# Design review: an antibody Fv against an AsnC/Lrp ligand-binding domain protein

The target, a transcription regulator AsnC/Lrp ligand binding domain-containing protein from the DPANN group (possibly a single domain of it): MQMYAMIGVRQTKLKSVLSMIKQLKFIKNVNTVYGEYDIVAELNTRNNDASNSLLKQIRETDGVNTIKTFVVSDAINEKNSIFS

The starting Fv: VH: DVQLQESGPSLVKPSQTLSLTCSVTGDSITSGFWSWIRKFPGNRLEYMGYVPRGESAYYNPSLKSRISITRDTSKNQYYLDLNSVTTEDTATYYCANEALQYWGQGTLVTVSA VL: DIVLTQSPATLSVTPGNSVSLSCRASQSVFNFLHWYQQKSHESPRLLIKYASTRASGIPSRFRGRGRGTRFRLSINSVETEDFGMYFCQQAYKKIDTFGGGTKLEIK

Numbering is sequential along each chain, not by an antibody scheme. Residues marked heavy or light belong to the binder, and all others to the target.

The site spans Lys22 to Lys28, the loop from Asn44 to Asn47, and a helical face from Asp49 to Glu60. At the start, the heavy chain meets the loop around Arg46, light-chain aromatics lie along the helix, and both chains reach Lys25. Nothing here has been assayed: structures and effects on binding alike are a model's predictions. Each step mutates the working design, the best one so far.

## 1. Light A91Y + K94W

Predicted affinity after light A91Y + K94W is sharply reduced. In CDR-L3, light Ala91 only grazes Lys25, while light Lys94 hydrogen-bonds to the Ile27 backbone. The mutant cannot be placed reliably. Two large rings may crowd the loop, or the lost lysine may matter.

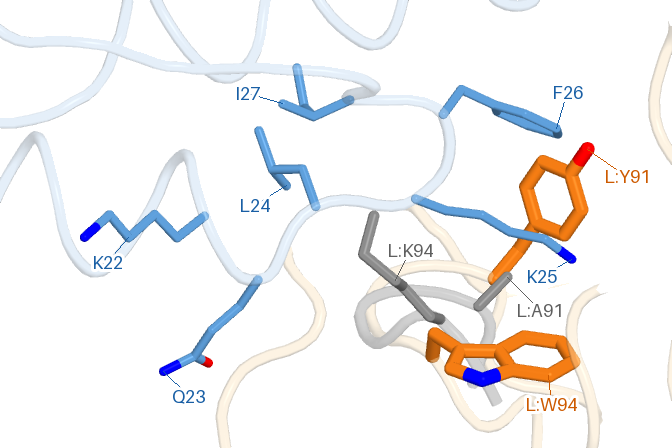
Light A91Y + K94W beside target Lys22 to Ile27, with old side chains gray, new ones orange and target residues blue. These views use one predicted model apiece and draw its polar contacts as dashes; some don't hold up in repeat predictions, and the text doesn't count them.

## 2. Heavy S31I + light Y50F

The binder with heavy S31I + light Y50F should bind about as avidly as the working design, which stays unchanged. Heavy position 31 trades a hydrogen bond to Arg46 for packing. Light Phe50 keeps the tyrosine's contact with Ser53 and adds Asp49 and Ala50. Elsewhere, the CDR-L1 rings shift their contacts and heavy Arg53 loses its backbone hydrogen bond to Asn44, so gains and losses may cancel.

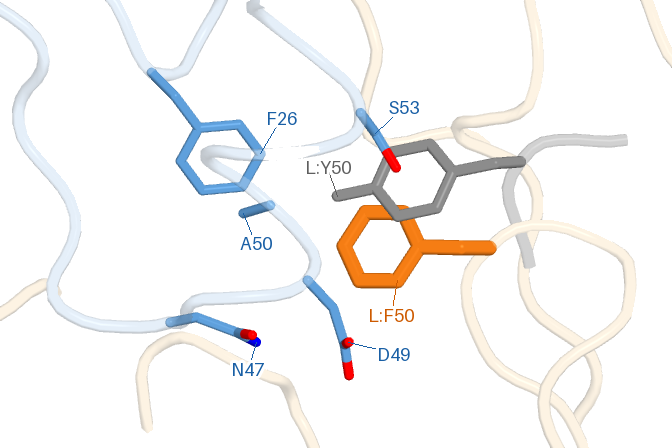
Light Y50F with target Phe26, Asn47, Asp49, Ala50 and Ser53.

## 3. Heavy R53S + light K93L

The predicted effect of heavy R53S + light K93L is an improvement, and both mutations are carried forward. Heavy Ser53, in CDR-H2, gives up the backbone hydrogen bond to Asn44 and just brushes Lys28. Light Leu93 rests against Gln23, where the lysine made a hydrogen bond.

Next door, light Lys94 gains packing against Leu24 and a hydrogen bond to its backbone, while light Phe32 exchanges Gln57 for Phe26. Shedding two positive charges near a lysine-rich stretch of the target may help, though the mutations' contributions cannot be separated.

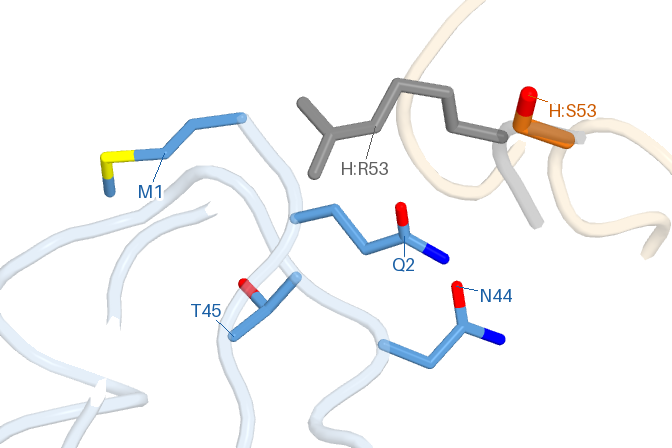
Heavy R53S with target Met1, Gln2, Asn44 and Thr45.

## 4. Light Y50V + Y92R

Modelled binding with light Y50V + Y92R worsens. Light Tyr50 now covers Asp49 and Ala50, whereas valine reaches only Asp49. Light Arg92 preserves the tyrosine's packing against Leu24 and Gln57 and its main-chain bond with Lys25, and adds a hydrogen bond to Gln57. That bond apparently cannot make up for lost aromatic surface or added positive charge.

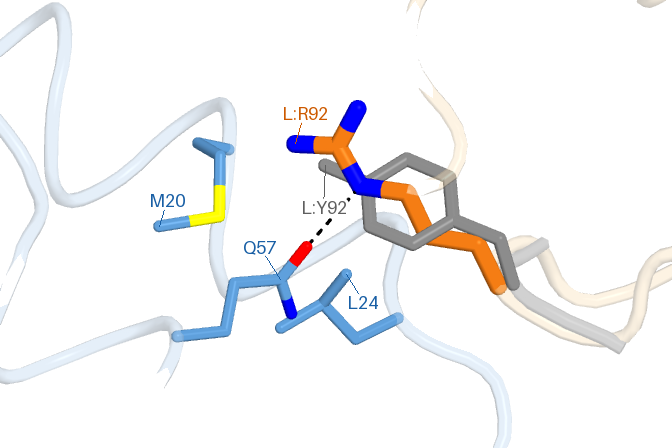
Light Y92R with target Met20, Leu24 and Gln57.

## 5. Heavy D27Y + F33Y

For heavy D27Y + F33Y, the computed call is far worse. In CDR-H1, heavy Asp27 forms a salt bridge with Arg46, and heavy Phe33 lies against Lys25 and Phe26. No dependable pose emerges for the mutant. Tyrosine cannot replace the aspartate's charge, making the bridge a plausible but unproven cause.

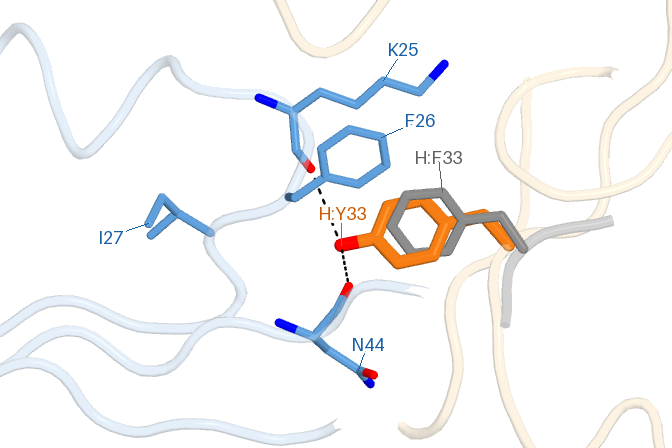
Heavy F33Y with target Lys25, Phe26, Ile27 and Asn44.

## 6. Heavy S53E + light K94E

Per the model, heavy S53E + light K94E probably impairs recognition severely. Heavy Ser53 has little contact to lose, but light Lys94 hydrogen-bonds to the backbones of Leu24 and Ile27. The new geometry is uncertain. Acids might seem suited to this basic stretch, yet glutamate cannot donate hydrogen bonds to backbone carbonyls, which may explain the loss.

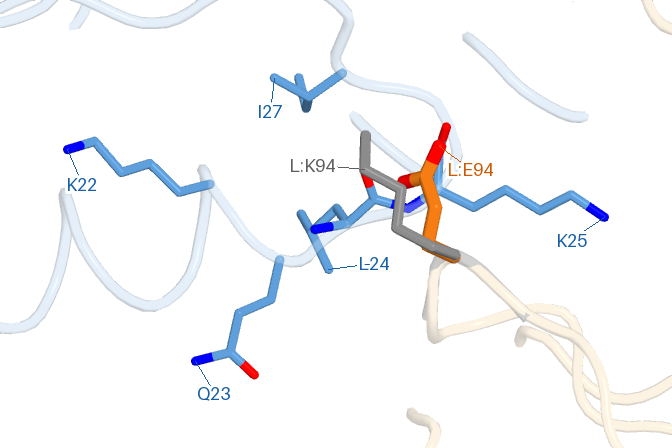
Light K94E, laid onto the earlier design's pose, with target Lys22 to Lys25 and Ile27.

## 7. Heavy D27I + E98Y

Expected affinity after heavy D27I + E98Y is greatly reduced. The pair removes the acid that pairs with Arg46 and also heavy Glu98, in CDR-H3, which contacts Phe26 and hydrogen-bonds to Thr45. The model settles on no clear arrangement. The target's loop seems to prefer acidic partners to uncharged bulk.

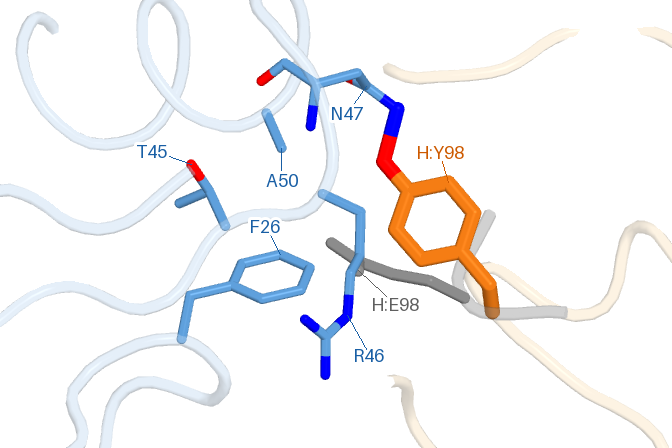
Heavy E98Y with target Phe26, Thr45, Arg46, Asn47 and Ala50.

## 8. Heavy D27N + G32Y

The binder with heavy D27N + G32Y should bind far less avidly than the working design. Asparagine keeps the shape of heavy Asp27 without its charge, and tyrosine puts a ring where heavy Gly32 skims Arg46. With no trustworthy pose, either the lost salt bridge or crowding could be responsible.

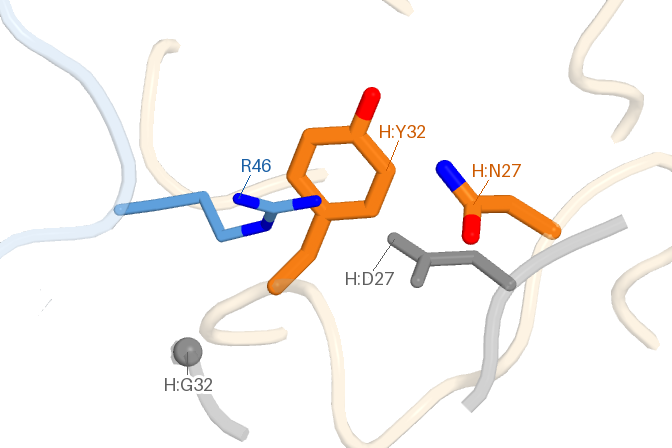
Heavy D27N + G32Y beside target Arg46.

## 9. Light A91Q + D96G

The computed effect of light A91Q + D96G on binding is a reduction. Light Gln91 leans on Lys25, which the alanine scarcely reaches. Light Gly96, however, makes no steady contact, where the aspartate forms a salt bridge with that same lysine. Extra packing is probably poor compensation for losing a countercharge.

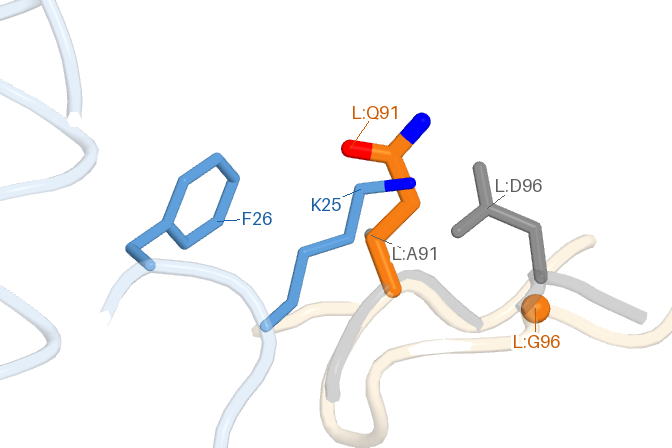
Light A91Q + D96G with target Lys25 and Phe26.

## 10. Light L93Y + K94M

Predicted binding with light L93Y + K94M worsens steeply. Beforehand, light Leu93 sits against Gln23 and light Lys94 holds the Leu24 and Ile27 backbones; the mutant's contacts are unresolved. Methionine approximates lysine's length but lacks its hydrogen-bond donor. That fits the losses with tryptophan and glutamate here, although each comes with a second mutation.

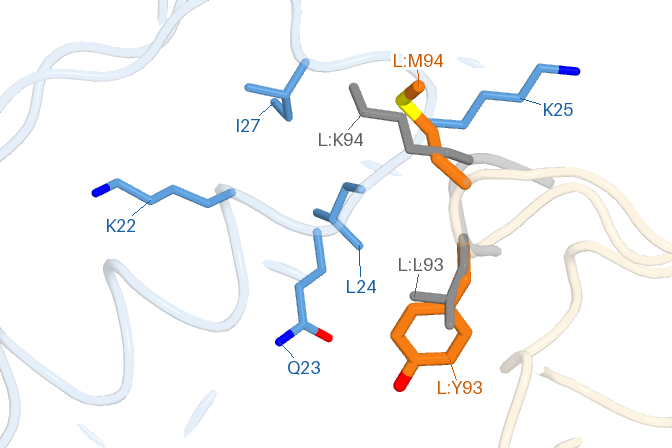
Light L93Y + K94M with target Lys22 to Lys25 and Ile27.

## 11. Heavy E98S + light F32M

For heavy E98S + light F32M, the model's call is much worse. Light Phe32 covers Phe26, Ser53 and Leu54, and heavy Glu98 also meets Phe26 while bonding to Thr45. The mutant has no convincing placement. A short serine and a flexible methionine may leave the hydrophobic patch around Phe26 poorly covered.

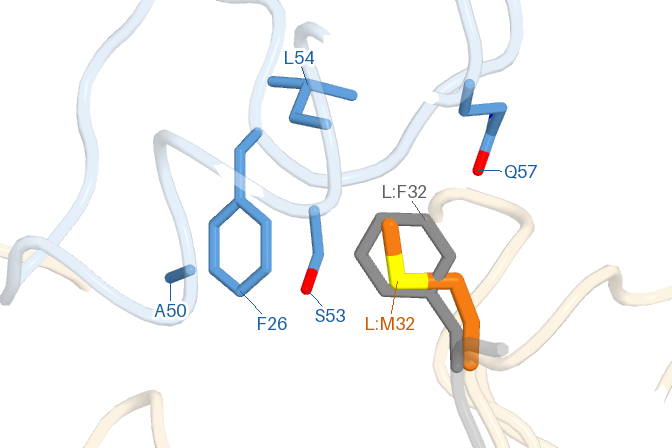
Light F32M with target Phe26, Ala50, Ser53, Leu54 and Gln57.

## 12. Heavy F33M + light Y50D

According to the model, heavy F33M + light Y50D probably weakens recognition greatly. One ring is taken from Lys25 and Phe26, the other from Asp49 and Ala50. The resulting pose is too doubtful to read, but light Asp50 would bring a negative charge near Asp49, possibly adding repulsion to lost packing.

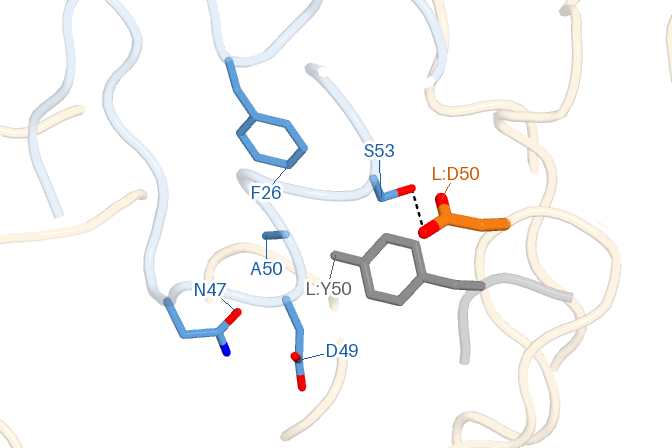
Light Y50D with target Phe26, Asn47, Asp49, Ala50 and Ser53.

## 13. Heavy S31D + light L93M

Predicted affinity after heavy S31D + light L93M is essentially unchanged, and neither mutation is kept. Heavy Asp31 replaces the serine's hydrogen bond to Arg46 with packing, forming no salt bridge despite its charge. Light Met93 meets Gln23 as leucine does, and heavy Ser53 picks up a backbone hydrogen bond to Asn44. Both mutated positions appear to allow some variation.

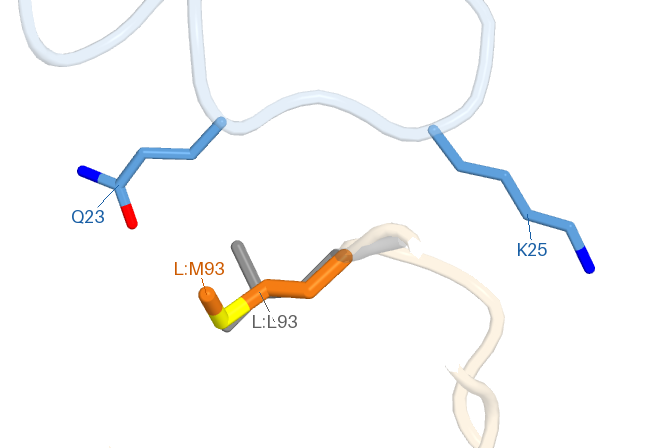
Light L93M with target Gln23 and Lys25.

## 14. Heavy S31L + light A91N

The binder with heavy S31L + light A91N should bind far more avidly, and it becomes the working design. Heavy Leu31 lies against Arg46 in place of the serine's hydrogen bond. Light Asn91 packs against Phe26, which the alanine only brushes.

Leucine may suit the arginine's aliphatic stem, and asparagine may fill a small gap without the bulk of tyrosine or glutamine. Still, isoleucine and aspartate at heavy 31 also contact Arg46, in variants showing no gain. Neither mutation is isolated, and these modest contact changes do not fully explain so large an effect.

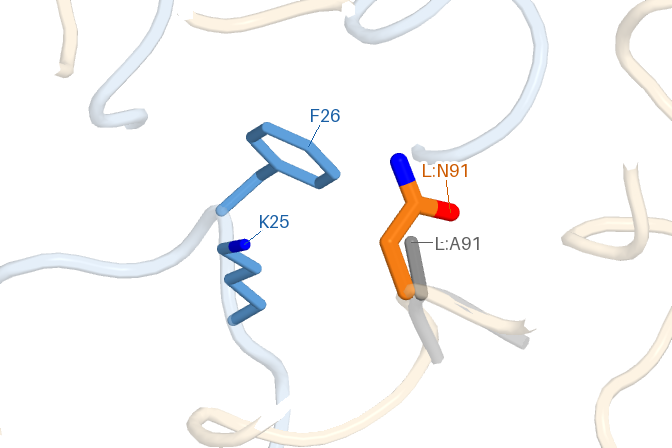
Light A91N with target Lys25 and Phe26.

## 15. Heavy F33Y + light Y92H

The modelled effect of heavy F33Y + light Y92H is an improvement, and both join the working design. Heavy Tyr33 retains the ring's packing against Lys25, Phe26 and Asn44 and adds hydrogen bonds to the Lys25 and Asn44 backbones. Heavy Ser53 also gains a backbone bond to Asn44. Light His92 reproduces the tyrosine's current contacts: packing against Leu24 and Gln57, a main-chain bond with Lys25 and a hydrogen bond to Gln57.

The new hydroxyl offers a possible explanation, though the histidine may contribute too. The result also suggests that the loss in step 5 owes more to heavy D27Y than to heavy F33Y, with the caveat that the backgrounds differ.

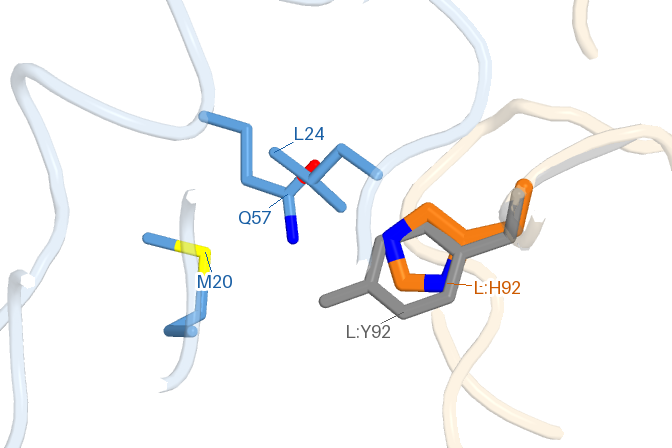
Light Y92H with target Met20, Leu24 and Gln57.

## 16. Light F30I + F32L

Computed binding with light F30I + F32L worsens drastically. Light Phe30 spans Lys56, Gln57 and Glu60, while isoleucine shifts to Ser53, Leu54 and Gln57. Light Leu32 loses the ring's hold on Phe26, Ser53 and Leu54 and merely grazes Ala50.

Farther away, heavy Leu31 leaves Arg46 and heavy Tyr33 leaves Asn44. New contacts, including a salt bridge from heavy Glu98 to Arg46, do not compensate. Together, the two rings seem to set how the whole Fv sits.

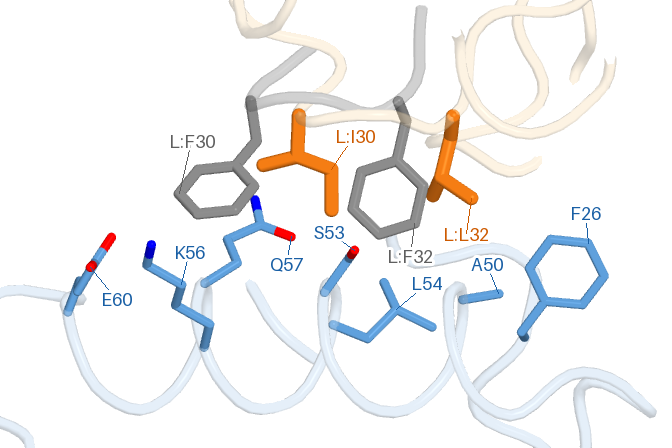
Light F30I + F32L with target Phe26 and helix residues including Ser53, Leu54, Gln57 and Glu60.

## 17. Heavy Y33G + light F30K

For heavy Y33G + light F30K, the predicted call is far worse. Glycine deletes the ring and hydroxyl that link Lys25, Phe26 and Asn44, and lysine replaces the ring lying along Lys56, Gln57 and Glu60. The complex is poorly defined. Lost packing is a likely cause, and any attraction to Glu60 may be offset by Lys56.

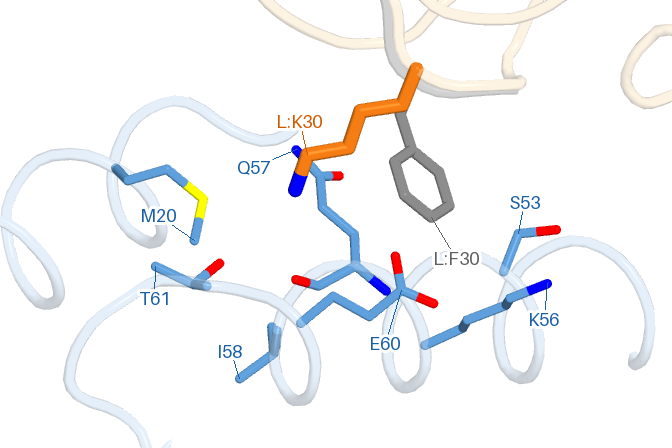
Light F30K, laid onto the earlier design's pose, with target residues including Lys56, Gln57 and Glu60.

## 18. Heavy D27G + light Y50K

Per the model, heavy D27G + light Y50K probably causes a large loss of recognition. Glycine cannot pair with Arg46, and lysine replaces a tyrosine that covers Asp49, Ala50 and Ser53 and hydrogen-bonds to the Ala50 backbone. No credible pose shows whether the lysine reaches Asp49. As in the other steps that remove heavy Asp27, the missing salt bridge is a suspect.

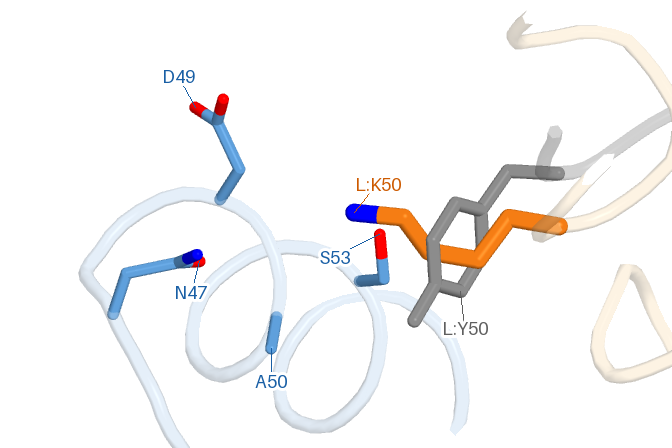
Light Y50K with target Asn47, Asp49, Ala50 and Ser53.

## The final design

The best design comes from step 15 and is predicted to bind far better than the start. It carries heavy S31L + F33Y + R53S and light A91N + Y92H + K93L.

Its sequence: VH: DVQLQESGPSLVKPSQTLSLTCSVTGDSITLGYWSWIRKFPGNRLEYMGYVPSGESAYYNPSLKSRISITRDTSKNQYYLDLNSVTTEDTATYYCANEALQYWGQGTLVTVSA VL: DIVLTQSPATLSVTPGNSVSLSCRASQSVFNFLHWYQQKSHESPRLLIKYASTRASGIPSRFRGRGRGTRFRLSINSVETEDFGMYFCQQNHLKIDTFGGGTKLEIK

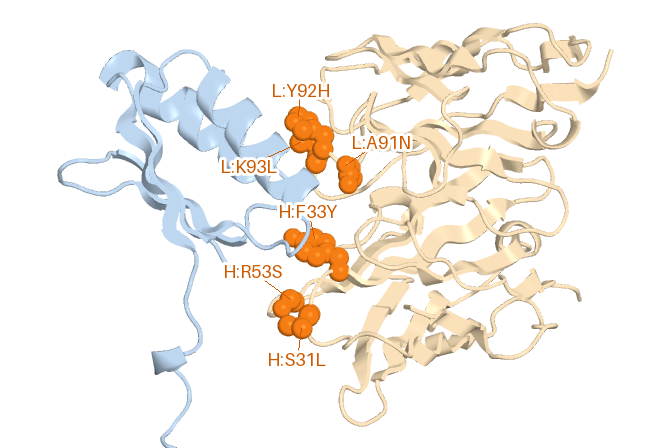
The whole final complex, with the target pale blue, the binder pale orange and side chains that differ from the start as orange spheres.

## What this target wants

The final interface is modelled with confidence, but every step changes two residues, so preferences at single positions are inferences.

The predictions favor rings over Phe26 and the helix: tyrosine at heavy 33, whose hydroxyl can reach the target backbone, phenylalanine at light 30 and 32, and an aromatic at light 50. Histidine or tyrosine at light 92 covers Leu24 and Gln57.

They also favor keeping the polar anchors: heavy Asp27 for Arg46, light Asp96 for Lys25, heavy Glu98 for Thr45, and light Lys94 for the Leu24 and Ile27 backbones. In the framework, light Lys49 and light Arg67 pair with Asp49 and Glu60, though no step tests them.

Around these, the favored combination is leucine at heavy 31, a small neutral residue at heavy 53, a compact amide at light 91 and an aliphatic side chain at light 93. The predictions argue against removing the anchors, replacing the rings with aliphatic or charged residues, and adding large aromatics at heavy 32 or light 91.